Substitutions in an antibody Fv against ribosomal protein L18

The target is 50S ribosomal protein L18 from Trebouxiophyceae: MASVAQAGLKELQLKLFISNKYAYAQIVRASDGNILAAASTIEKGARDGLIGSAVDKSACSRVGELLAERAVGAGIDGVSWQRKQGQRYHGRVASLITSMQKSGLTLV

The starting Fv, with heavy (HC) and light (LC) chains each numbered sequentially: VH: QVQLVESGGGVVQPGRSLRLSCASSGFTVSDYEMHWVRQPPGKGLEWVAFILRLSGLSYYSDSVKGRFTISRDNSKNTVYLQMNSLRAEDTALYYCARNPPRGTIRLYMAYWGQGTLVTVSS VL: EIVLTQSPSSLSASVQDRVTITCRASQVISILLAWFQQKPGKAPKLLIYAADKLQSGVPSRFRGSGSGTDFTLTISSLQPEDFATYYCQQALTVPRTFGGGTKVDIK

Backbone model:
């Protein structure tokens, strides 16, 4: 049974996939690998006419907002982020995470 | 009006336990992130722990991890800090704090109590 | 852990002086920085959140600014009630961390 105390580790993990074509964010439960919430720019269909601009800071902010809404709806208000090699907290990543946290999903 | 009142501080010997309470009024504790922050006499602020409003998951500073437990009792509208295996360096004024209301940026400790003093000495 | 370095650790100023306090983060934290004021014997009071947003009830002589890793709190015309210790605090991640504080004393 999950404790209210911080036990073990980063059970709920934020995974970010941001490219020049799309942004995708998901919350993964470490114990079984299940995706508990996700959001992306590609949810609104293909990348028609959005290549090059579909992953600007505004689009990443919207992904963060949507992820947070879905996470909160699923009873999740805290996630861990292990920064992948090559990911840095600036620009589009920062826009996504800042918006996510403003919308009620805390980075822990 | 938002009010947080800490209690349960005192003088204890190293290795002993103590439980602090944060009796809250003017809001429901389970609607907010609730924090403990401490301040050793004459020194700066140190974040200790918080409990998330929705999941109820808790997180701790490295200096207290494994020894302290934050919890809440929603029926009493009260947050607790259980402090085990106390050390001299845990001597501090302990504050309870709450984040801002819904509809605003909720990442900051906007409301604070006046603190309860814990002194750990032989 | 994100380290916040405040500068200066203390300063002396006269009423109506312009006072500037800096906070540097050990990594980029975007706008997720707050400033607190603490007077002796009292709890900290939130002044500025999200780097530059004034908390309700805080006089407009307080101004926050900054980018990425470098943040500034400015008091445009120091008043007698502003003599206090000021702390920055990052809200990007856990553990929440505070700067070491800046004590502002009357000259």
């Amino acid at each position: 049974m999950a404790s209210v105390a911080q036990a073990g580790l980063k059970e709920l993990q934020l995974k970010l996939f941001i490219s020049n074509k799309y942004a995708y964010a998901q919350i993964v439960r470490a114990s079984d690998g299940n995706i508990l919430a996700a959001a992306s720019t590609i949810e609104k269909g293909a990348r028609d006419g959005l290549i090059g601009s579909a992953v600007d800071k505004s689009a990443c902010s919207r992904v963060g907002e949507l992820l947070a809404e879905r996470a909160v709806g699923a009873g999740i208000d805290g996630v861990s982020w292990q920064r992948k090699q090559g990911q840095r907290y600036h620009g589009r990543v920062a826009s996504l995470i800042t918006s996510m946290q403003k919308s009620g999903l805390t980075l822990v | 009006q938002v009010q947080l009142v800490e209690s349960g501080g005192g003088v204890v010997q190293p290795g002993r336990s103590l439980r602090l309470s944060c009796a809250s009024s003017g809001f429901t504790v389970s609607d907010y992130e609730m924090h403990w922050v401490r301040q050793p006499p004459g020194k700066g602020l140190e974040w200790v722990a918080f409990i998330l409003r929705l999941s109820g998951l808790s997180y701790y500073s490295d200096s207290v991890k494994g020894r302290f437990t934050i919890s809440r009792d929603n029926s009493k509208n009260t947050v607790y800090l259980q402090m085990n295996s106390l050390r001299a360096e845990d001597t501090a004024l302990y504050y309870c704090a709450r984040n801002p209301p819904r509809g605003t940026i909720r990442l900051y400790m906007a409301y604070w109590g006046q603190g309860t003093l814990v002194t750990v000495s032989s | 852990e994100i380290v916040l370095t405040q500068s200066p650790s203390s300063l002396s100023a006269s009423v109506q002086d312009r006072v500037t306090i800096t906070c540097r983060a050990s990594q980029v934290i975007s706008i997720l920085l707050a400033w607190f004021q603490q007077k002796p014997g009292k709890a900290p009071k939130l002044l500025i959140y999200a780097a530059d947003k004034l908390q309700s009830g805080v006089p407009s002589r307080f101004r926050g600014s900054g980018s990425g890793t470098d943040f500034t709190l400015t008091i445009s015309s120091l008043q007698p009630e502003d003599f206090a210790t000021y702390y920055c605090q990052q809200a990007l991640t856990v553990p929440r961390t505070f700067g070491g504080g800046t004590k502002v004393d009357i000259k």

Nothing here is measured experimentally; structures and binding effects alike are computational predictions.

The first mutant changes HC Leu54 to Tyr in CDR-H2. The leucine rests against target Val72, Gly75 and Asp77, and its backbone hydrogen-bonds to Asp77. The prediction marks this mutant as strongly affinity-lowering relative to the starting design, which remains the reference. No reliable binding pose emerges, perhaps because the aromatic ring is too large for the spot leucine fills.

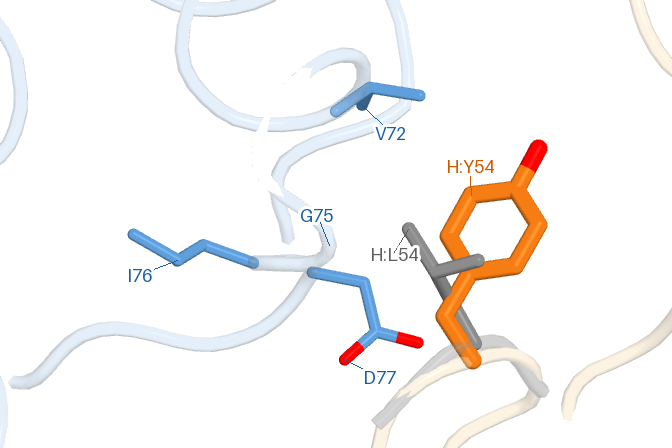
HC Leu54 to Tyr, with the old side chain in gray, the new one in orange, and target Val72, Gly75, Ile76 and Asp77 in blue. Here and below, any dashes link polar atoms that lie close in one sampled model; a bond that most other predictions lack is treated as absent in the text.

HC Glu33 to Asn replaces a CDR-H1 residue that hydrogen-bonds to target Thr106. Carrying it, the Fv is probably a far weaker binder than the reference. Its placement becomes uncertain, suggesting that glutamate's length or charge matters here.

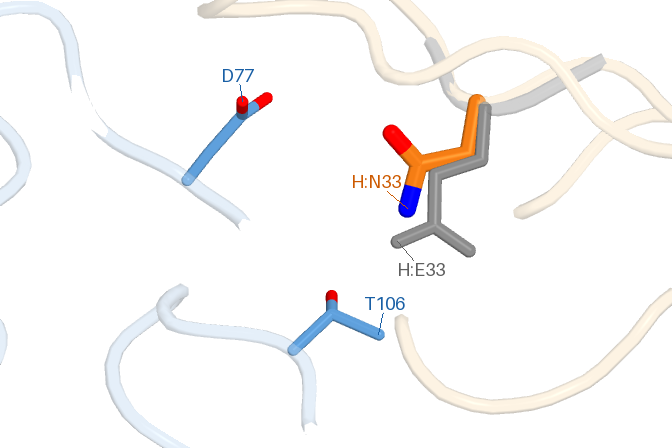
HC Glu33 to Asn, overlaid on the reference pose near target Asp77 and Thr106.

LC Leu32 to Val shortens a CDR-L1 side chain that only grazes target Tyr89, Thr98 and Gln101. Predicted affinity holds, and the reference keeps leucine. Valine sits against target Tyr89, and the LC Val28 backbone gains a hydrogen bond to target Arg83, while the LC Leu92 backbone loses its bond to target Gln101. These changes may cancel out.

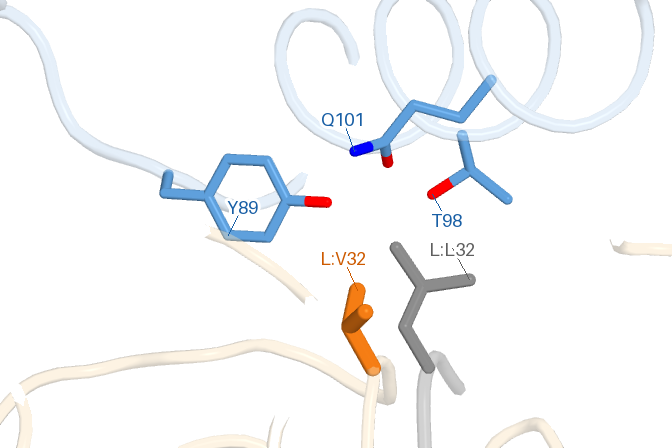
LC Leu32 to Val beside target Tyr89, Thr98 and Gln101.

LC Leu92 to Lys alters CDR-L3, where leucine contacts target Tyr89 and Leu107 and bonds through its backbone to target Gln101. The mutant's modelled binding falls far below that of the reference. It finds no convincing pose, plausibly because a charged amine is costly to bury against these largely nonpolar neighbours.

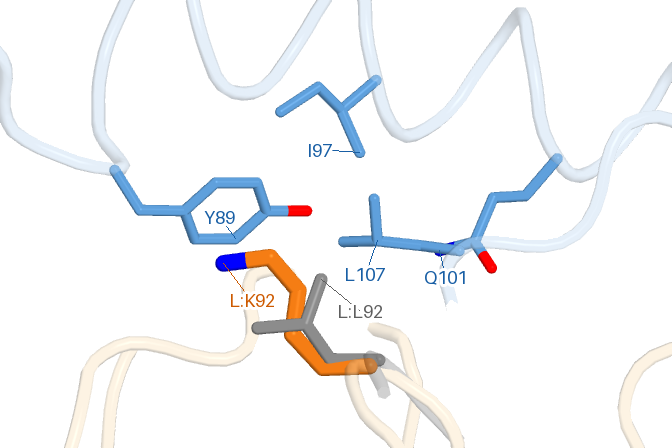
LC Leu92 to Lys, overlaid on the reference pose near target Tyr89, Gln101 and Leu107.

LC Leu92 to Thr puts a small, branched residue at the same site. Against the target, this mutant is predicted to perform better, and it becomes the reference. Threonine keeps the contact with target Tyr89 and the backbone bond to Gln101 but gives up Leu107. An uncharged side chain seems to fit, though the contacts do not explain the gain.

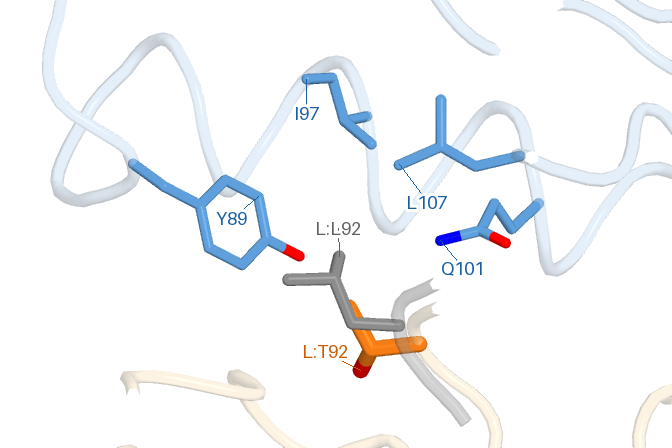
LC Leu92 to Thr beside target Tyr89, Gln101 and Leu107.

HC Tyr59 to Arg replaces a CDR-H2 ring that lies against target Val108. The computed result is that it binds much worse than the reference. The complex has no dependable arrangement, and a flexible, charged side chain is probably a poor partner for that valine.

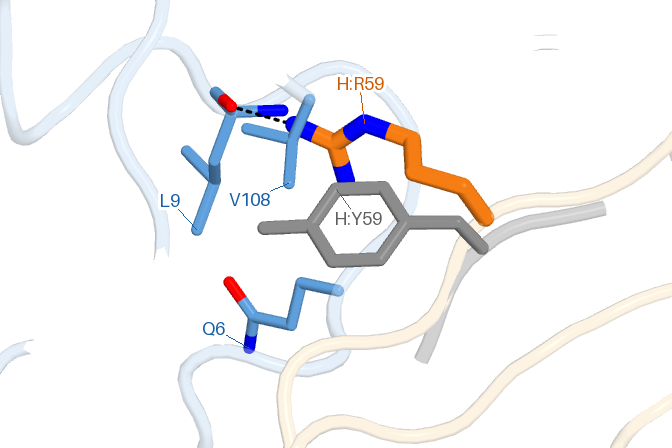
HC Tyr59 to Arg near target Gln6, Leu9 and Val108.

HC Glu33 to Tyr returns to a glutamate that, in the present reference, only brushes target Thr106. The substitution is predicted to be sharply affinity-lowering, and no clear pose forms. So faint a contact cannot explain the loss. Since asparagine also fares badly, glutamate may help organize the surrounding loops.

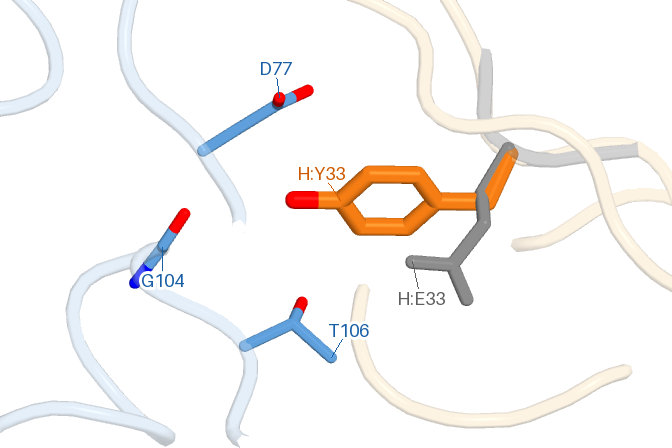
HC Glu33 to Tyr, overlaid on the reference pose near target Asp77, Gly104 and Thr106.

HC Leu52 to His changes a CDR-H2 residue nestled against target Asp77 and Thr106. With histidine, the Fv is expected to be a much weaker binder than the reference. It cannot be placed reliably, possibly because a flat, polar ring does not reproduce leucine's aliphatic fit.

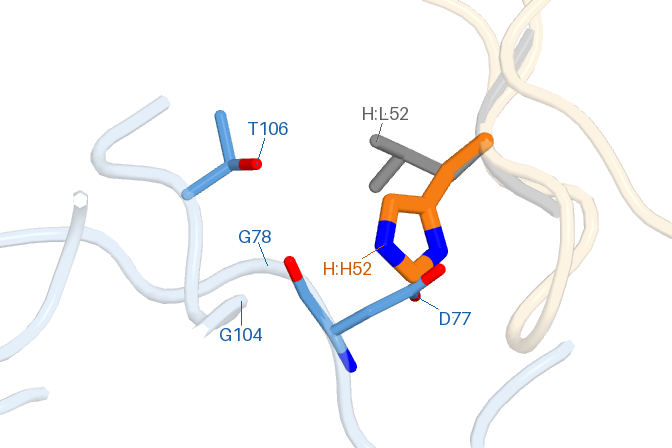
HC Leu52 to His, overlaid on the reference pose near target Asp77, Gly78 and Thr106.

LC Ser30 to Ala removes the hydroxyl from a CDR-L1 residue that hydrogen-bonds to target Thr98. Computed affinity stays level, and serine is retained. The pose moves so that alanine meets target Tyr89, while LC Thr92 loses that contact. HC Gly103 gains a backbone-to-backbone hydrogen bond with target Lys102, HC Ile105 reaches target Thr98, and LC Val94 reaches target Leu9. These additions may offset the losses.

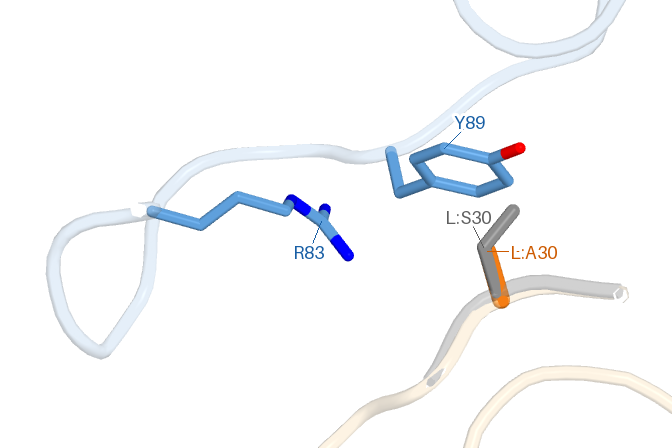
LC Ser30 to Ala near target Arg83 and Tyr89, with the old binder overlaid on the new pose.

HC Phe50 to Tyr adds a hydroxyl to a CDR-H2 ring that presses on target Thr106. In predicted binding, the mutant underperforms the reference by a wide margin. Its pose is unresolved, which suggests that the site lacks either room or a hydrogen-bond partner for the hydroxyl.

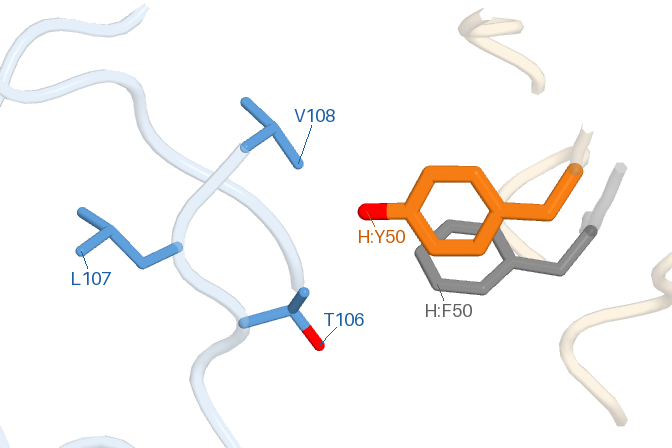
HC Phe50 to Tyr beside target Thr106, Leu107 and Val108.

The next mutant combines HC Tyr59 to Leu with LC Ile29 to Phe. The tyrosine contacts target Val108, while the isoleucine, in CDR-L1, skims target Tyr89. The pair is predicted to perform worse than the reference and is dropped. The new leucine touches target Leu9 and Val108, and the phenylalanine meets Tyr89, but LC Val28 loses target Tyr89 and LC Val94 loses target Val108. The new side chains may displace useful neighbours, though neither can be blamed alone.

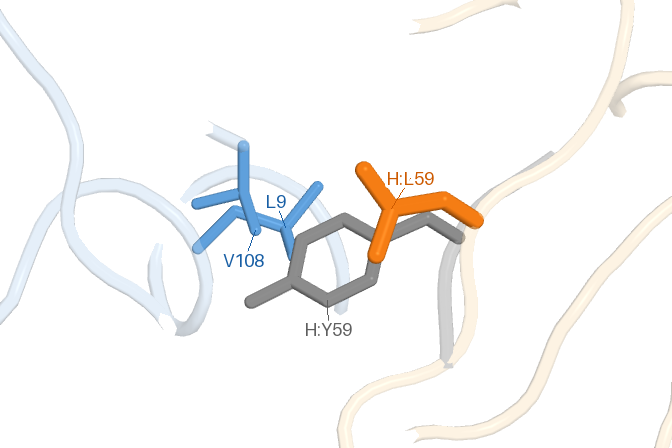
HC Tyr59 to Leu beside target Leu9 and Val108.

HC Phe50 to Leu comes together with HC Leu107 to Ile in CDR-H3. The original residues lie against target Thr106 and Gln101, respectively. The upshot is that this mutant binds far worse in the prediction. Isoleucine still reaches target Gln101, whereas HC Leu50 makes no lasting contact. Loss of the ring is a plausible cause, but the two effects are not separated.

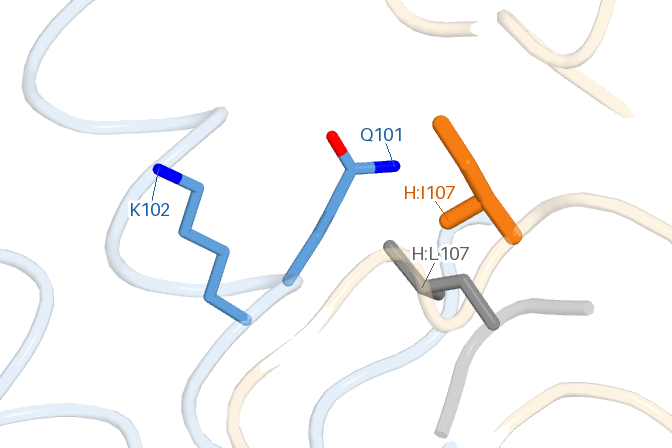
HC Leu107 to Ile beside target Gln101 and Lys102.

HC Leu52 to Arg puts a positive charge where leucine meets target Asp77 and Thr106. The prediction classes it as severely affinity-lowering. Despite the nearby acid, no trustworthy pose appears. Taken with histidine, this suggests a need for a compact, nonpolar side chain.

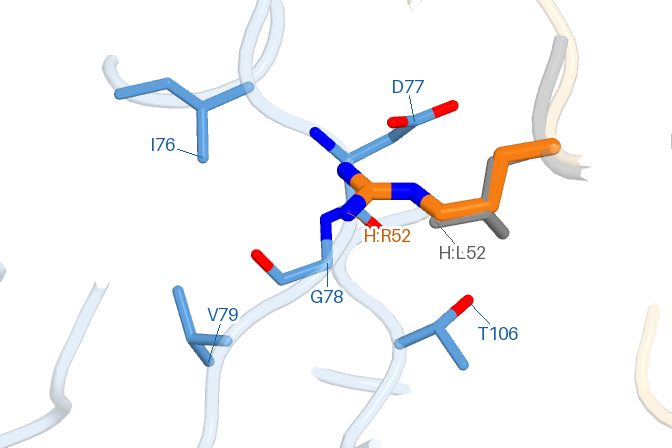
HC Leu52 to Arg, overlaid on the reference pose near target Asp77, Gly78 and Thr106.

HC Phe50 to His offers target Thr106 a smaller, more polar ring. The resulting Fv is probably a far weaker binder than the reference, and its position on the target is ill-defined. Every mutant at this site is consistent with a preference for phenylalanine's size and wholly nonpolar ring.

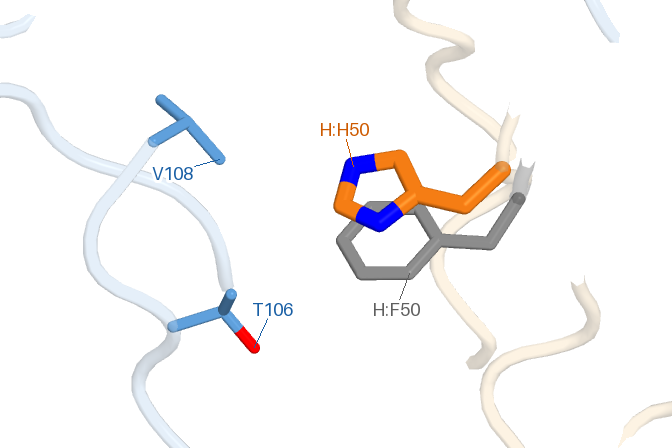
HC Phe50 to His beside target Thr106 and Val108.

HC Leu54 to Asn places an amide of similar size where leucine touches target Val72, Gly75 and Asp77. Predicted affinity decreases steeply, and no settled pose remains. With tyrosine also disfavored, the site appears to require both moderate size and hydrophobicity.

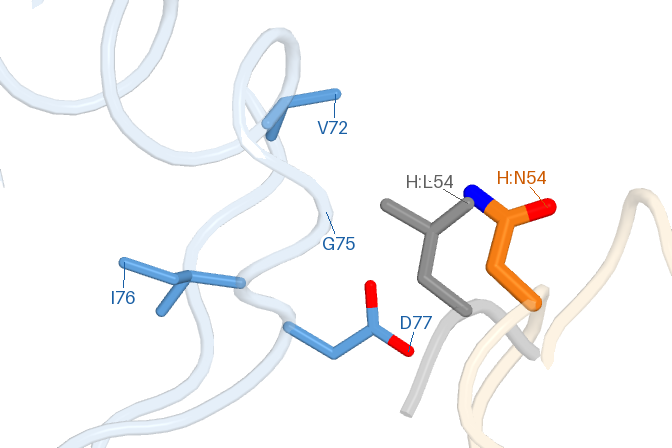
HC Leu54 to Asn beside target Val72, Gly75 and Asp77.

LC Ile31 to Asp changes a CDR-L1 residue in only marginal contact with target Thr98 and Lys102. In modelled binding the mutant outperforms the reference, and it takes its place. Aspartate forms a salt bridge with target Lys102, so the gain likely comes from turning an underused hydrophobic position into a charge partner.

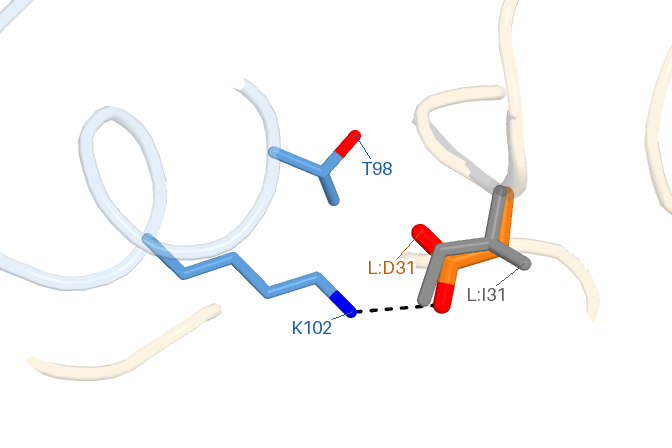
LC Ile31 to Asp beside target Thr98 and Lys102.

HC Arg106 to Met replaces a CDR-H3 residue that lies against target Gly104 and hydrogen-bonds to target Thr106 and the Gln101 backbone. The mutant is predicted to perform on par with the reference, and arginine stays. Methionine makes no persistent contact, so the contacts do not explain the tie. Arginine's bonds may only just repay the cost of removing it from water.

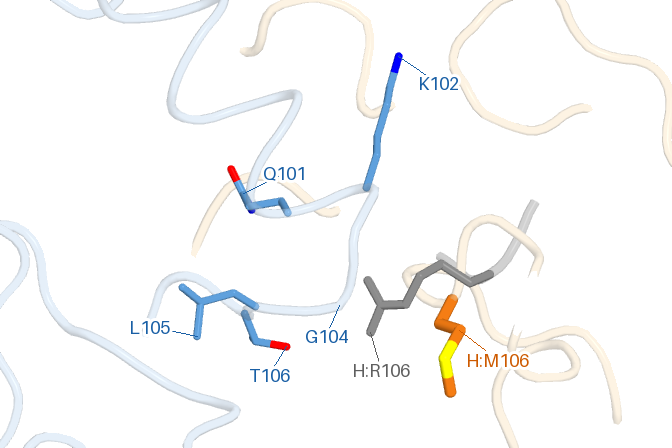
HC Arg106 to Met near target Gln101, Gly104 and Thr106.

HC Thr104 to Glu in CDR-H3 is paired with LC Thr92 to Leu, which restores the starting residue. HC Thr104 rests on target Lys102, while LC Thr92 contacts target Tyr89 and bonds through its backbone to target Gln101. The prediction is that this mutant binds better, and both substitutions are kept. Glutamate stays against target Lys102 and adds a salt bridge to it, leucine preserves the contacts of LC Thr92, and LC Ser30 gains a hydrogen bond to target Tyr89. The salt bridge may contribute, but neither substitution is tested alone in this background.

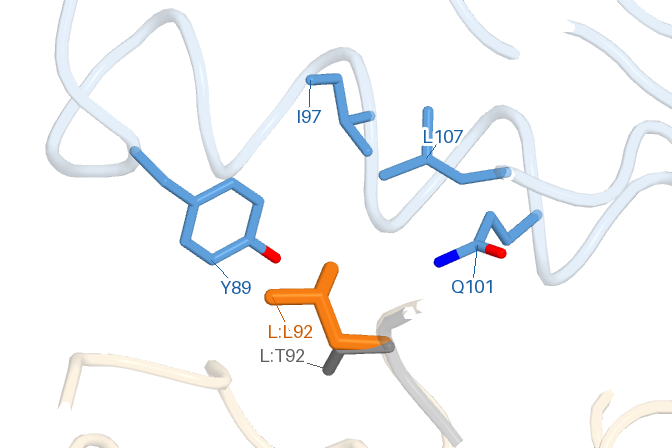
LC Thr92 to Leu beside target Tyr89, Gln101 and Leu107.

This last reference is the best design overall. It differs from the start only by LC Ile31 to Asp and HC Thr104 to Glu, and it is predicted to bind far better, with a confidently modelled interface.

Its sequence is: VH: QVQLVESGGGVVQPGRSLRLSCASSGFTVSDYEMHWVRQPPGKGLEWVAFILRLSGLSYYSDSVKGRFTISRDNSKNTVYLQMNSLRAEDTALYYCARNPPRGEIRLYMAYWGQGTLVTVSS VL: EIVLTQSPSSLSASVQDRVTITCRASQVISDLLAWFQQKPGKAPKLLIYAADKLQSGVPSRFRGSGSGTDFTLTISSLQPEDFATYYCQQALTVPRTFGGGTKVDIK

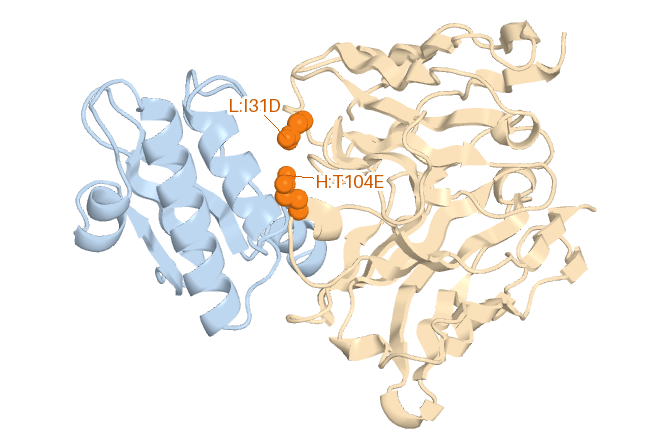
The final complex, with the target in pale blue, the binder in pale orange and the side chains that differ from the start as orange spheres.

For this target, the predictions favor keeping CDR-H2 intact. HC Phe50 supplies a nonpolar ring against target Thr106 and Val108, and HC Tyr59 also covers Val108. HC Leu52 and Leu54 supply aliphatic side chains beside target Asp77, with HC Leu54 extending to target Val72 and Gly75. That aspartate takes hydrogen bonds from the backbone of HC Arg53 through Ser55 and from the serine side chain. HC Glu33 is also worth keeping, although it makes little direct contact.

The predicted room for improvement lies at the target helix bearing Lys102, which favors acidic partners at LC position 31 and probably HC position 104. Nearby, LC position 92 suits an uncharged residue, leucine or threonine, against target Tyr89, with its backbone bonded to target Gln101. LC Ser30, LC Leu32 and HC Arg106 all touch the target in the final model, yet each tolerates the replacement tried.

The predictions argue against putting polar or bulkier residues in place of HC Phe50, Leu52 or Leu54, and against a positive charge at HC positions 52 and 59 or LC position 92. A new charge appears most useful where it can reach an opposite charge on the target without sacrificing established hydrophobic packing.